The binder covers a largely hydrophobic helical face of a bacterial histidine kinase, together with a neighboring arginine-rich stretch that is mostly loop.

Target sequence: MQIEAKRLTDLVQEIIDLSRLQSSDPLQKAFDVEASDVVREAVAQAALSAESRKITVEIGEIEDATVIGDRDQLIMAVLNLVENAINYSPENTKVSVVVKVKEELLEISVTDQGIGIAEGELARVFERFYRVDPARSRMTGGTGLGLSIVKHVALNHGGDIKVWSKEGVGSTFTLQLPITEKVRGVSS

Starting binder, 66 residues: QSPLPDFFGPENKEELLELREEFKKEYDKALANARSEKERETLKELFGEVFEAMDEMEKEFDAANQ

Computed backbone of the complex, before any changes:
């Protein structure tokens, strides 16, 4: 019963989070948010899960940039990507988080060395309650809402979420966010 | 093939009904705390999908007990 109570709490919280994301008007208050701050906070929040599953989470290269957005939503999205990677990774493997700026897009990529996702399932991984491996998700407590949460955060920020995966190799999920040309510190 | 997130594993109908009661309490609380009518509608939809899946589990337990 204690495991079921925690799973119930997690499910309820994810439903509430998703409902607020789906019901939101455009961002009510947009603030300058540093990508490095979002990534560091999300990885810090995943530390217990990573330790529990003997997964190393590494922050790689960060080409830092600022996005206009909701800091808490962005942290929630990156946290969901990192937790997803941890849940599908074998013990003693790595999850890496990398931030790159590519033209006017900020890309936060989370790469795992897990089981991978079959090409025919890639379009469905962002559907709510969808789980690639129900038996593994049951063991790890996955609800199938995490990636749907990420997709809605991306949409709320005018961005998108991309996936690359190969069975037996692993997956990379990339949160793409538009950056605004910085008006602060405009050289003059 | 259940549409329910099947990380819940009630072993019998009594456990399912207890789980459903606790879920209902969380549902009522979430509706009361909703910040807009659009959020309330989305909550009803999402919680509703889980309630429907619990109804299907109940039918499975009832069929097994015939």
């Amino acid at each position: 019963m204690q495991i079921e109570a925690k799973r119930l709490t997690d499910l309820v919280q994810e439903i509430i989070d998703l409902s607020r994301l789906q019901s939101s008007d455009p961002l009510q208050k947009a603030f300058d948010v540093e990508a490095s701050d979002v990534v560091r906070e999300a990885v810090a929040q995943a530390a217990l899960s990573a330790e529990s599953r003997k997964i190393t989470v590494e922050i790689g290269e960060i080409e830092d940039a600022t996005v206009i957005g909701d800091r808490d939503q962005l942290i929630m999205a990156v946290l969901n990507l990192v937790e997803n990677a941890i849940n599908y990774s074998p013990e003693n493997t790595k999850v890496s988080v990398v931030v790159k700026v590519k033209e006017e897009l900020l890309e936060i990529s989370v790469t795992d060395q897990g089981i991978g996702i079959a090409e025919g399932e890639l379009a469905r991984v962002f559907e709510r309650f969808y789980r690639v491996d129900p038996a593994r998700s049951r063991m790890t407590g996955g609800t199938g809402l995490g990636l749907s949460i990420v997709k809605h955060v991306a949409l709320n920020h005018g961005g998108d979420i991309k996936v690359w995966s190969k069975e037996g190799v692993g997956s990379t999920f990339t949160l793409q966010l538009p950056i605004t040309e910085k008006v602060r510190g405009v050289s003059s | 093939q259940s549409p329910l997130p099947d990380f819940f594993g009630p072993e019998n109908k009594e456990e399912l009904l207890e789980l459903r009661e606790e879920f209902k309490k969380e549902y009522d609380k979430a509706l009361a705390n909703a910040r807009s009518e659009k959020e309330r509608e989305t909550l009803k939809e999402l919680f509703g999908e889980v309630f429907e899946a619990m109804d299907e589990m109940e039918k499975e337990f009832d069929a097994a007990n015939q």

The target's helix presents Leu8, Leu11, Val12, Ile15, Ile16 and Leu18, with Glu4 and Arg7 at one end and Ser19, Arg20, Gln22 and Ser23 at the other. Its neighboring stretch contributes Arg128, Phe129, Arg138 and Thr143. The binder meets this surface with an N-terminal loop and two helices.

Every structure and outcome here is a computer prediction, and none is a laboratory measurement. Each step makes one or more swaps in the parent, the best design so far, and compares the variant with it.

## Step 1: T42I

If T42I were made, binding would be expected to improve. In the binder's second helix, Thr42 rests against the target's Ser19 and Gln22. Isoleucine keeps these contacts and also reaches Ser23, while the binder's Pro3 picks up the target's Phe129. A larger side chain that is still branched plausibly covers this end of the target helix more fully. The variant becomes the parent.

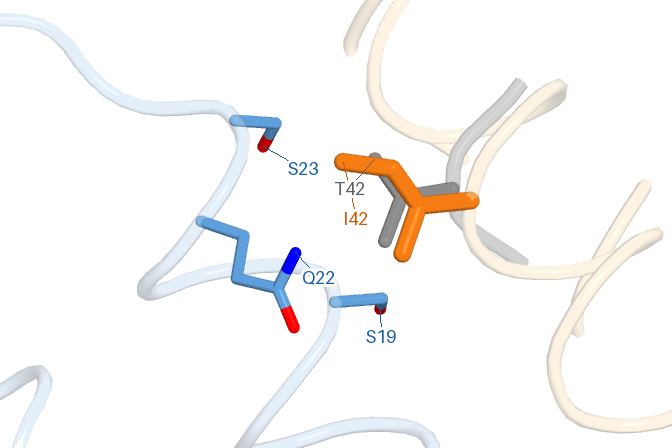
T42I beside the target's Ser19, Gln22 and Ser23, with the old side chain gray, the new one orange and target residues blue. Throughout, dashed lines are the polar contacts of just the one model drawn; the description keeps to bonds found in a majority of the models.

## Step 2: E39K/V50A

With E39K/V50A, predicted binding goes down. Both positions lie in the binder's second helix. Glu39 forms a salt bridge with the target's Arg20, whereas lysine loses it and hydrogen-bonds to the target's Gln22 backbone. Val50 touches the target's Leu11 and Phe129, but alanine reaches only Leu11. The pose also changes. Reversed charge, lost packing or both could be responsible, and neither swap is kept.

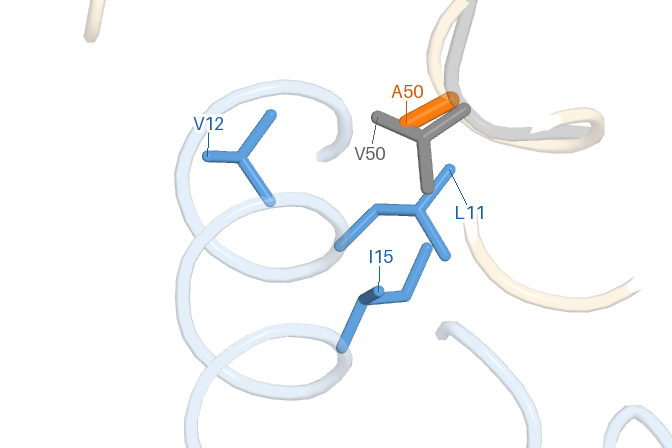
V50A near the target's Leu11, Val12 and Ile15, with the old binder laid onto the new pose.

## Step 3: P3S/E26S

The P3S/E26S variant is predicted to bind more strongly. In the binder's loop, position 3 trades contact with the target's Phe129 for a backbone hydrogen bond to Arg131. Nearby, the binder's Phe7 gains the target's Gly142, while Phe8 loses the target's Arg7. In the first helix, Ser26 touches the target's Val12 just as glutamate does. A better-seated loop could help, as could removing a charge beside a hydrophobic residue, but the effects cannot be separated. Both swaps join T42I in the parent.

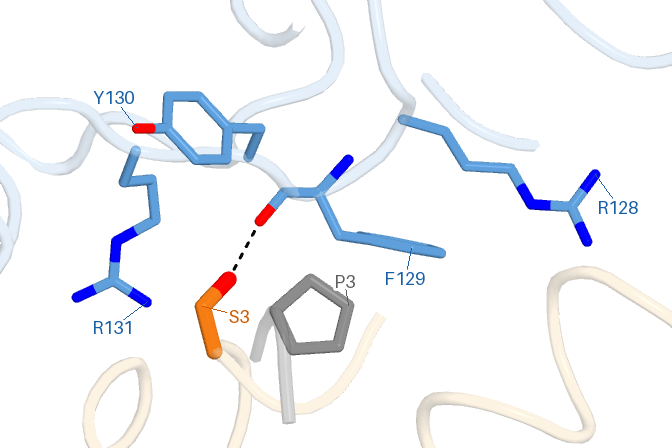
P3S beside the target's Arg128, Phe129, Tyr130 and Arg131.

## Step 4: E39S

Once E39S is introduced, the design is expected to be a weaker binder. Serine hydrogen-bonds to the target's Ser19 but gives up the salt bridge with Arg20. Since this swap comes alone, it suggests that the ion pair is worth more than the new hydrogen bonding. Glu39 stays.

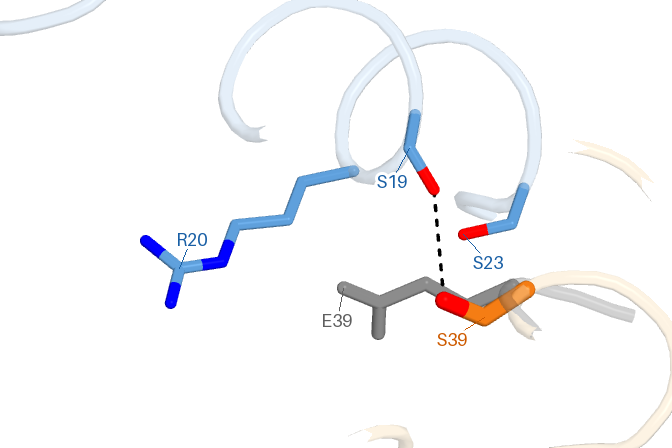
E39S with the target's Ser19, Arg20 and Ser23.

## Step 5: F23L

Set against the parent, F23L is judged about equivalent in predicted binding. From the binder's first helix, Phe23 spans the target's Leu8, Val12 and Ile15, while leucine touches only Leu8. The contacts do not explain why this loss costs nothing evident. A tie leaves the parent unchanged.

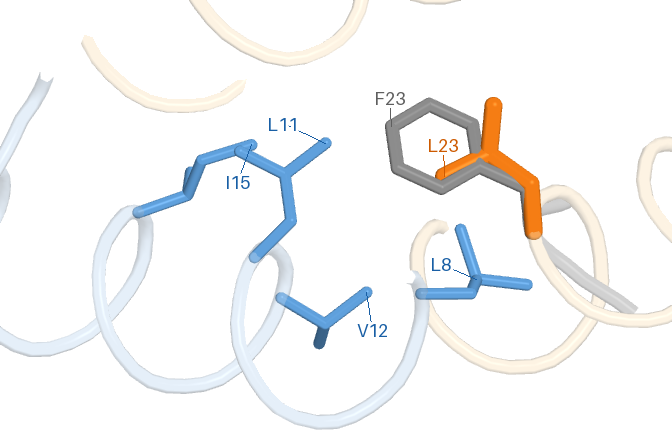
F23L facing the target's Leu8, Leu11, Val12 and Ile15.

## Step 6: F7Y

Making F7Y would be expected to leave binding as it is. The binder's Phe7 nestles among the target's Arg7, Leu11, Arg131, Gly142 and Thr143. Tyrosine preserves this packing and adds a hydrogen bond to the target's Arg7 backbone, while the binder's Phe8 regains contact with the same arginine. The new bond may only repay the cost of taking a hydroxyl out of water. Phe7 stays.

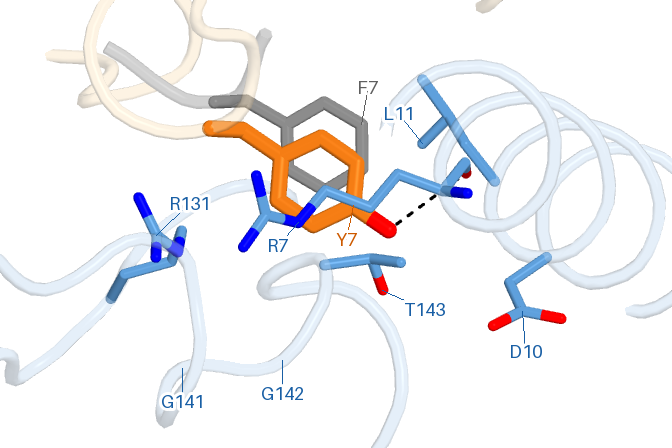
F7Y among target residues including Arg7, Leu11, Arg131, Gly142 and Thr143.

## Step 7: G9A

Modelled binding stays put with G9A. This binder loop position hydrogen-bonds to the target's Glu4 through its backbone, which alanine does as well as glycine. The added methyl group makes no new contact and is not adopted.

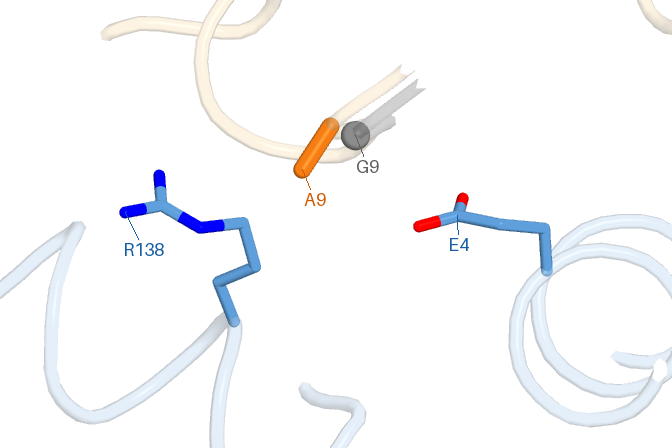
G9A with the target's Glu4 and Arg138.

## Step 8: P10H

The P10H variant is predicted to bind about as strongly as the parent. Neither residue at this loop position touches the target consistently. Elsewhere, the binder's Glu11 nears the target's like-charged Glu4, Phe7 loses the target's Gly142, and Phe8 loses the target's Leu8 and Leu11. These shifts look unfavorable and leave the tie unexplained. Pro10 stays.

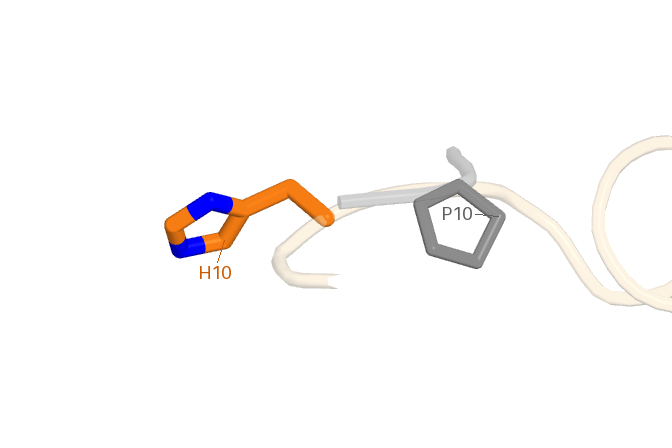
P10H, with the old binder laid onto the new pose and no target residue close enough to be drawn.

## Step 9: K38P

With K38P in place, the binder is predicted to be neither tighter nor weaker. Lysine and proline both touch the target's Ser23. Proline usually disrupts helices, but position 38 lies near the start of the binder's second helix, where it is more easily accommodated. The parent keeps Lys38.

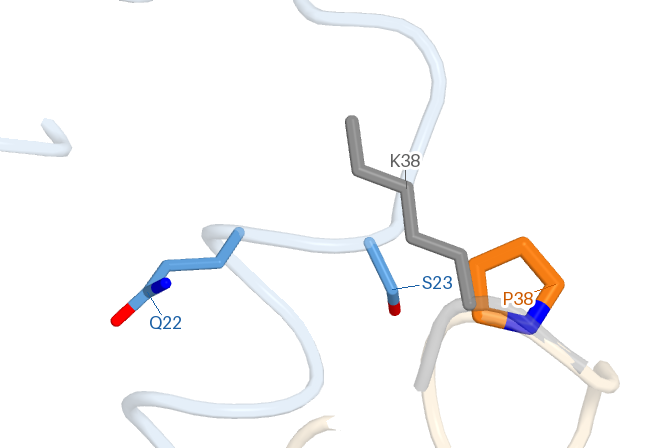
K38P beside the target's Gln22 and Ser23.

## Step 10: D6Y/F7Y

D6Y/F7Y is rated level with the parent in computed binding. The binder's Asp6 forms a salt bridge with the target's Arg138; tyrosine instead leans on the target's Pro134 and Ala135. Tyr7 again hydrogen-bonds to the target's Arg7 but now misses Leu11, and the binder's Ser3 loses its bond to the target's Arg131. New contacts may offset those lost. Neither swap is carried forward.

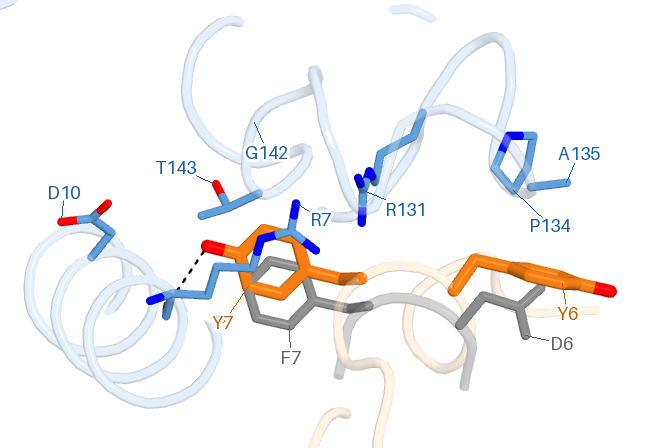
D6Y/F7Y among target residues including Arg7, Arg131, Pro134, Ala135 and Thr143.

## Step 11: F7W/E49M

If F7W/E49M were made, binding would be expected to change little. Trp7 keeps the target's Leu11 and Thr143, leaves Arg7, Arg131 and Gly142, reaches Phe129 and hydrogen-bonds to the Thr143 backbone. In the binder's second helix, Met49 still touches the target's Phe129 but loses glutamate's salt bridge with Arg128. The binder's Glu45 retains its own bridge to that arginine, perhaps cushioning the loss. The parent stands.

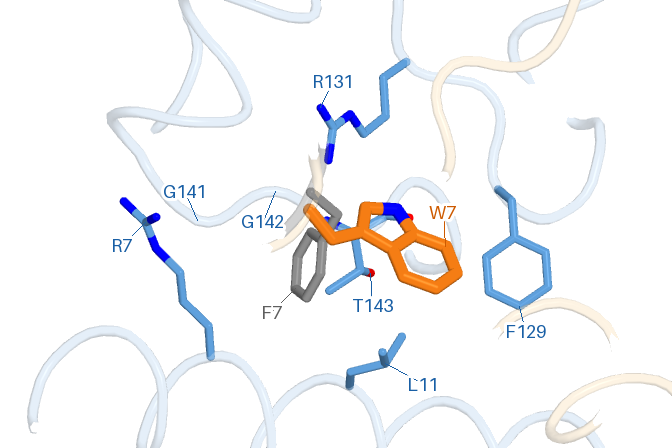
F7W among target residues including Arg7, Leu11, Phe129, Arg131 and Thr143.

## Step 12: K38R

With K38R, predicted binding holds steady. Arginine preserves lysine's charge and its contact with the target's Ser23, which the binder's Glu39 now touches too. Together with the proline result, this suggests that position 38 asks little of its side chain. The swap is not kept.

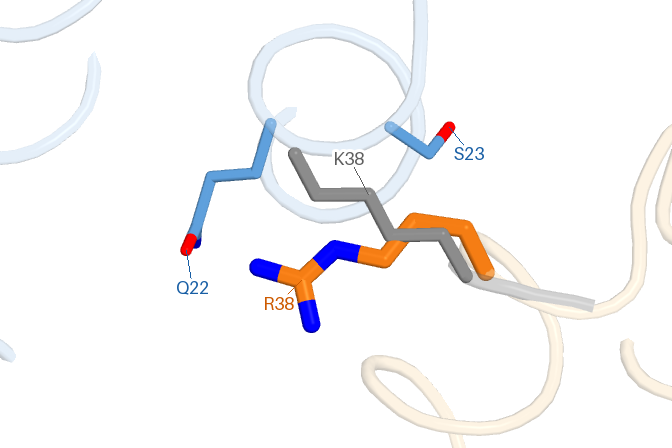
K38R beside the target's Gln22 and Ser23.

## Step 13: L19Y

The L19Y variant is predicted to bind less strongly. In the parent's first helix, Leu19 lies against the target's Glu4. Tyrosine extends to the target's Met1 as well, but the binder's Gly9 loses its backbone hydrogen bond to Glu4. The bulky ring may disturb how the loop meets this end of the target helix. Leu19 stays.

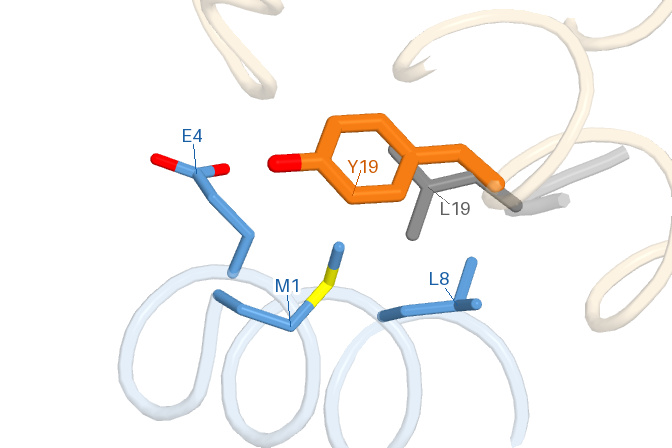
L19Y with the target's Met1, Glu4 and Leu8.

## Step 14: L4W/F23M

Once L4W/F23M is introduced, expected affinity is about the same. The binder's Leu4 touches the target's Phe129, and tryptophan adds Leu11 and Arg131. Met23 keeps the target's Leu8 and Val12 but loses Ile15. The changes could cancel, though the tie with F23L suggests that position 23 simply tolerates other hydrophobic side chains. Neither swap is adopted.

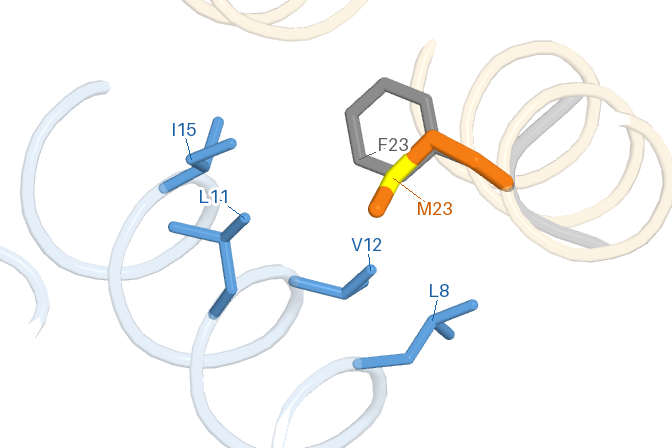
F23M facing the target's Leu8, Leu11, Val12 and Ile15.

## Step 15: E39D

Compared with the parent, E39D is judged far worse in predicted binding. Glu39 touches the target's Ser19 and pairs with Arg20, but the aspartate variant cannot be placed reliably on the target, so its contacts are unknown. Aspartate keeps the charge while being one methylene shorter and less favorable in a helix. Reach may therefore matter as well as charge, although the size of the drop is unexplained. Glu39 stays.

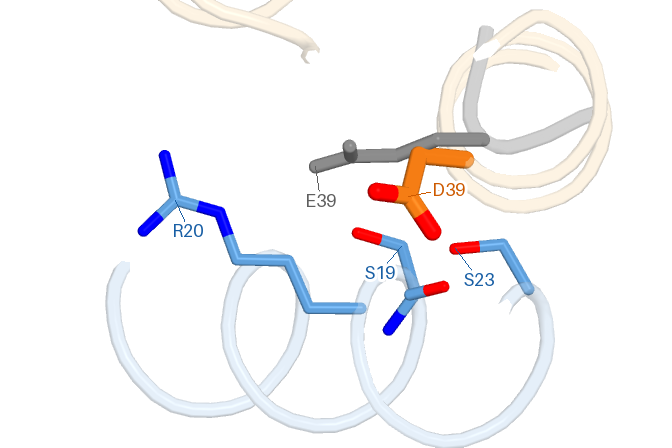
E39D near the target's Ser19, Arg20 and Ser23, with the variant laid onto the earlier design's pose.

## The resulting design

The best design overall is P3S/E26S/T42I, the parent since step 3. It is predicted to bind far better than the starting binder, and its interface is modelled with confidence.

Final sequence: QSSLPDFFGPENKEELLELREEFKKSYDKALANARSEKEREILKELFGEVFEAMDEMEKEFDAANQ

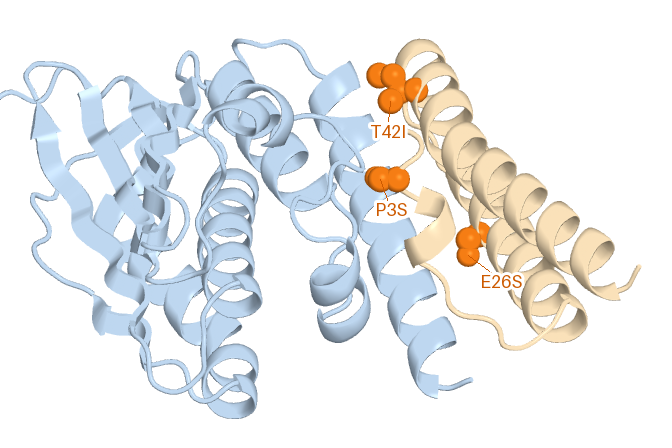
The whole final complex, with the target pale blue, the binder pale orange and the side chains that differ from the start as orange spheres.

## What this target wants

The predictions favor a hydrophobic center with polar anchors at its edges. The binder's Phe8, Phe23, Leu43, Leu46, Phe47 and Val50 cover the target's hydrophobic helical face and Phe129, although most were never varied. Position 23 also accepts leucine or methionine, and position 7 accommodates each aromatic ring tried.

The clearest preferences lie around the target's Ser19 and Arg20, where the models favor glutamate at binder position 39 and isoleucine over threonine at 42. Serines at binder positions 3 and 26 are favored as a pair. Position 38 is permissive, and the salt bridges from the binder's Asp6 and Glu49 appear replaceable, at least alongside other swaps.

The predictions argue against shortening or neutralizing the binder's Glu39, against reversing its charge while trimming Val50, and against tyrosine at binder position 19. Extra contacts alone do not reliably improve modelled binding.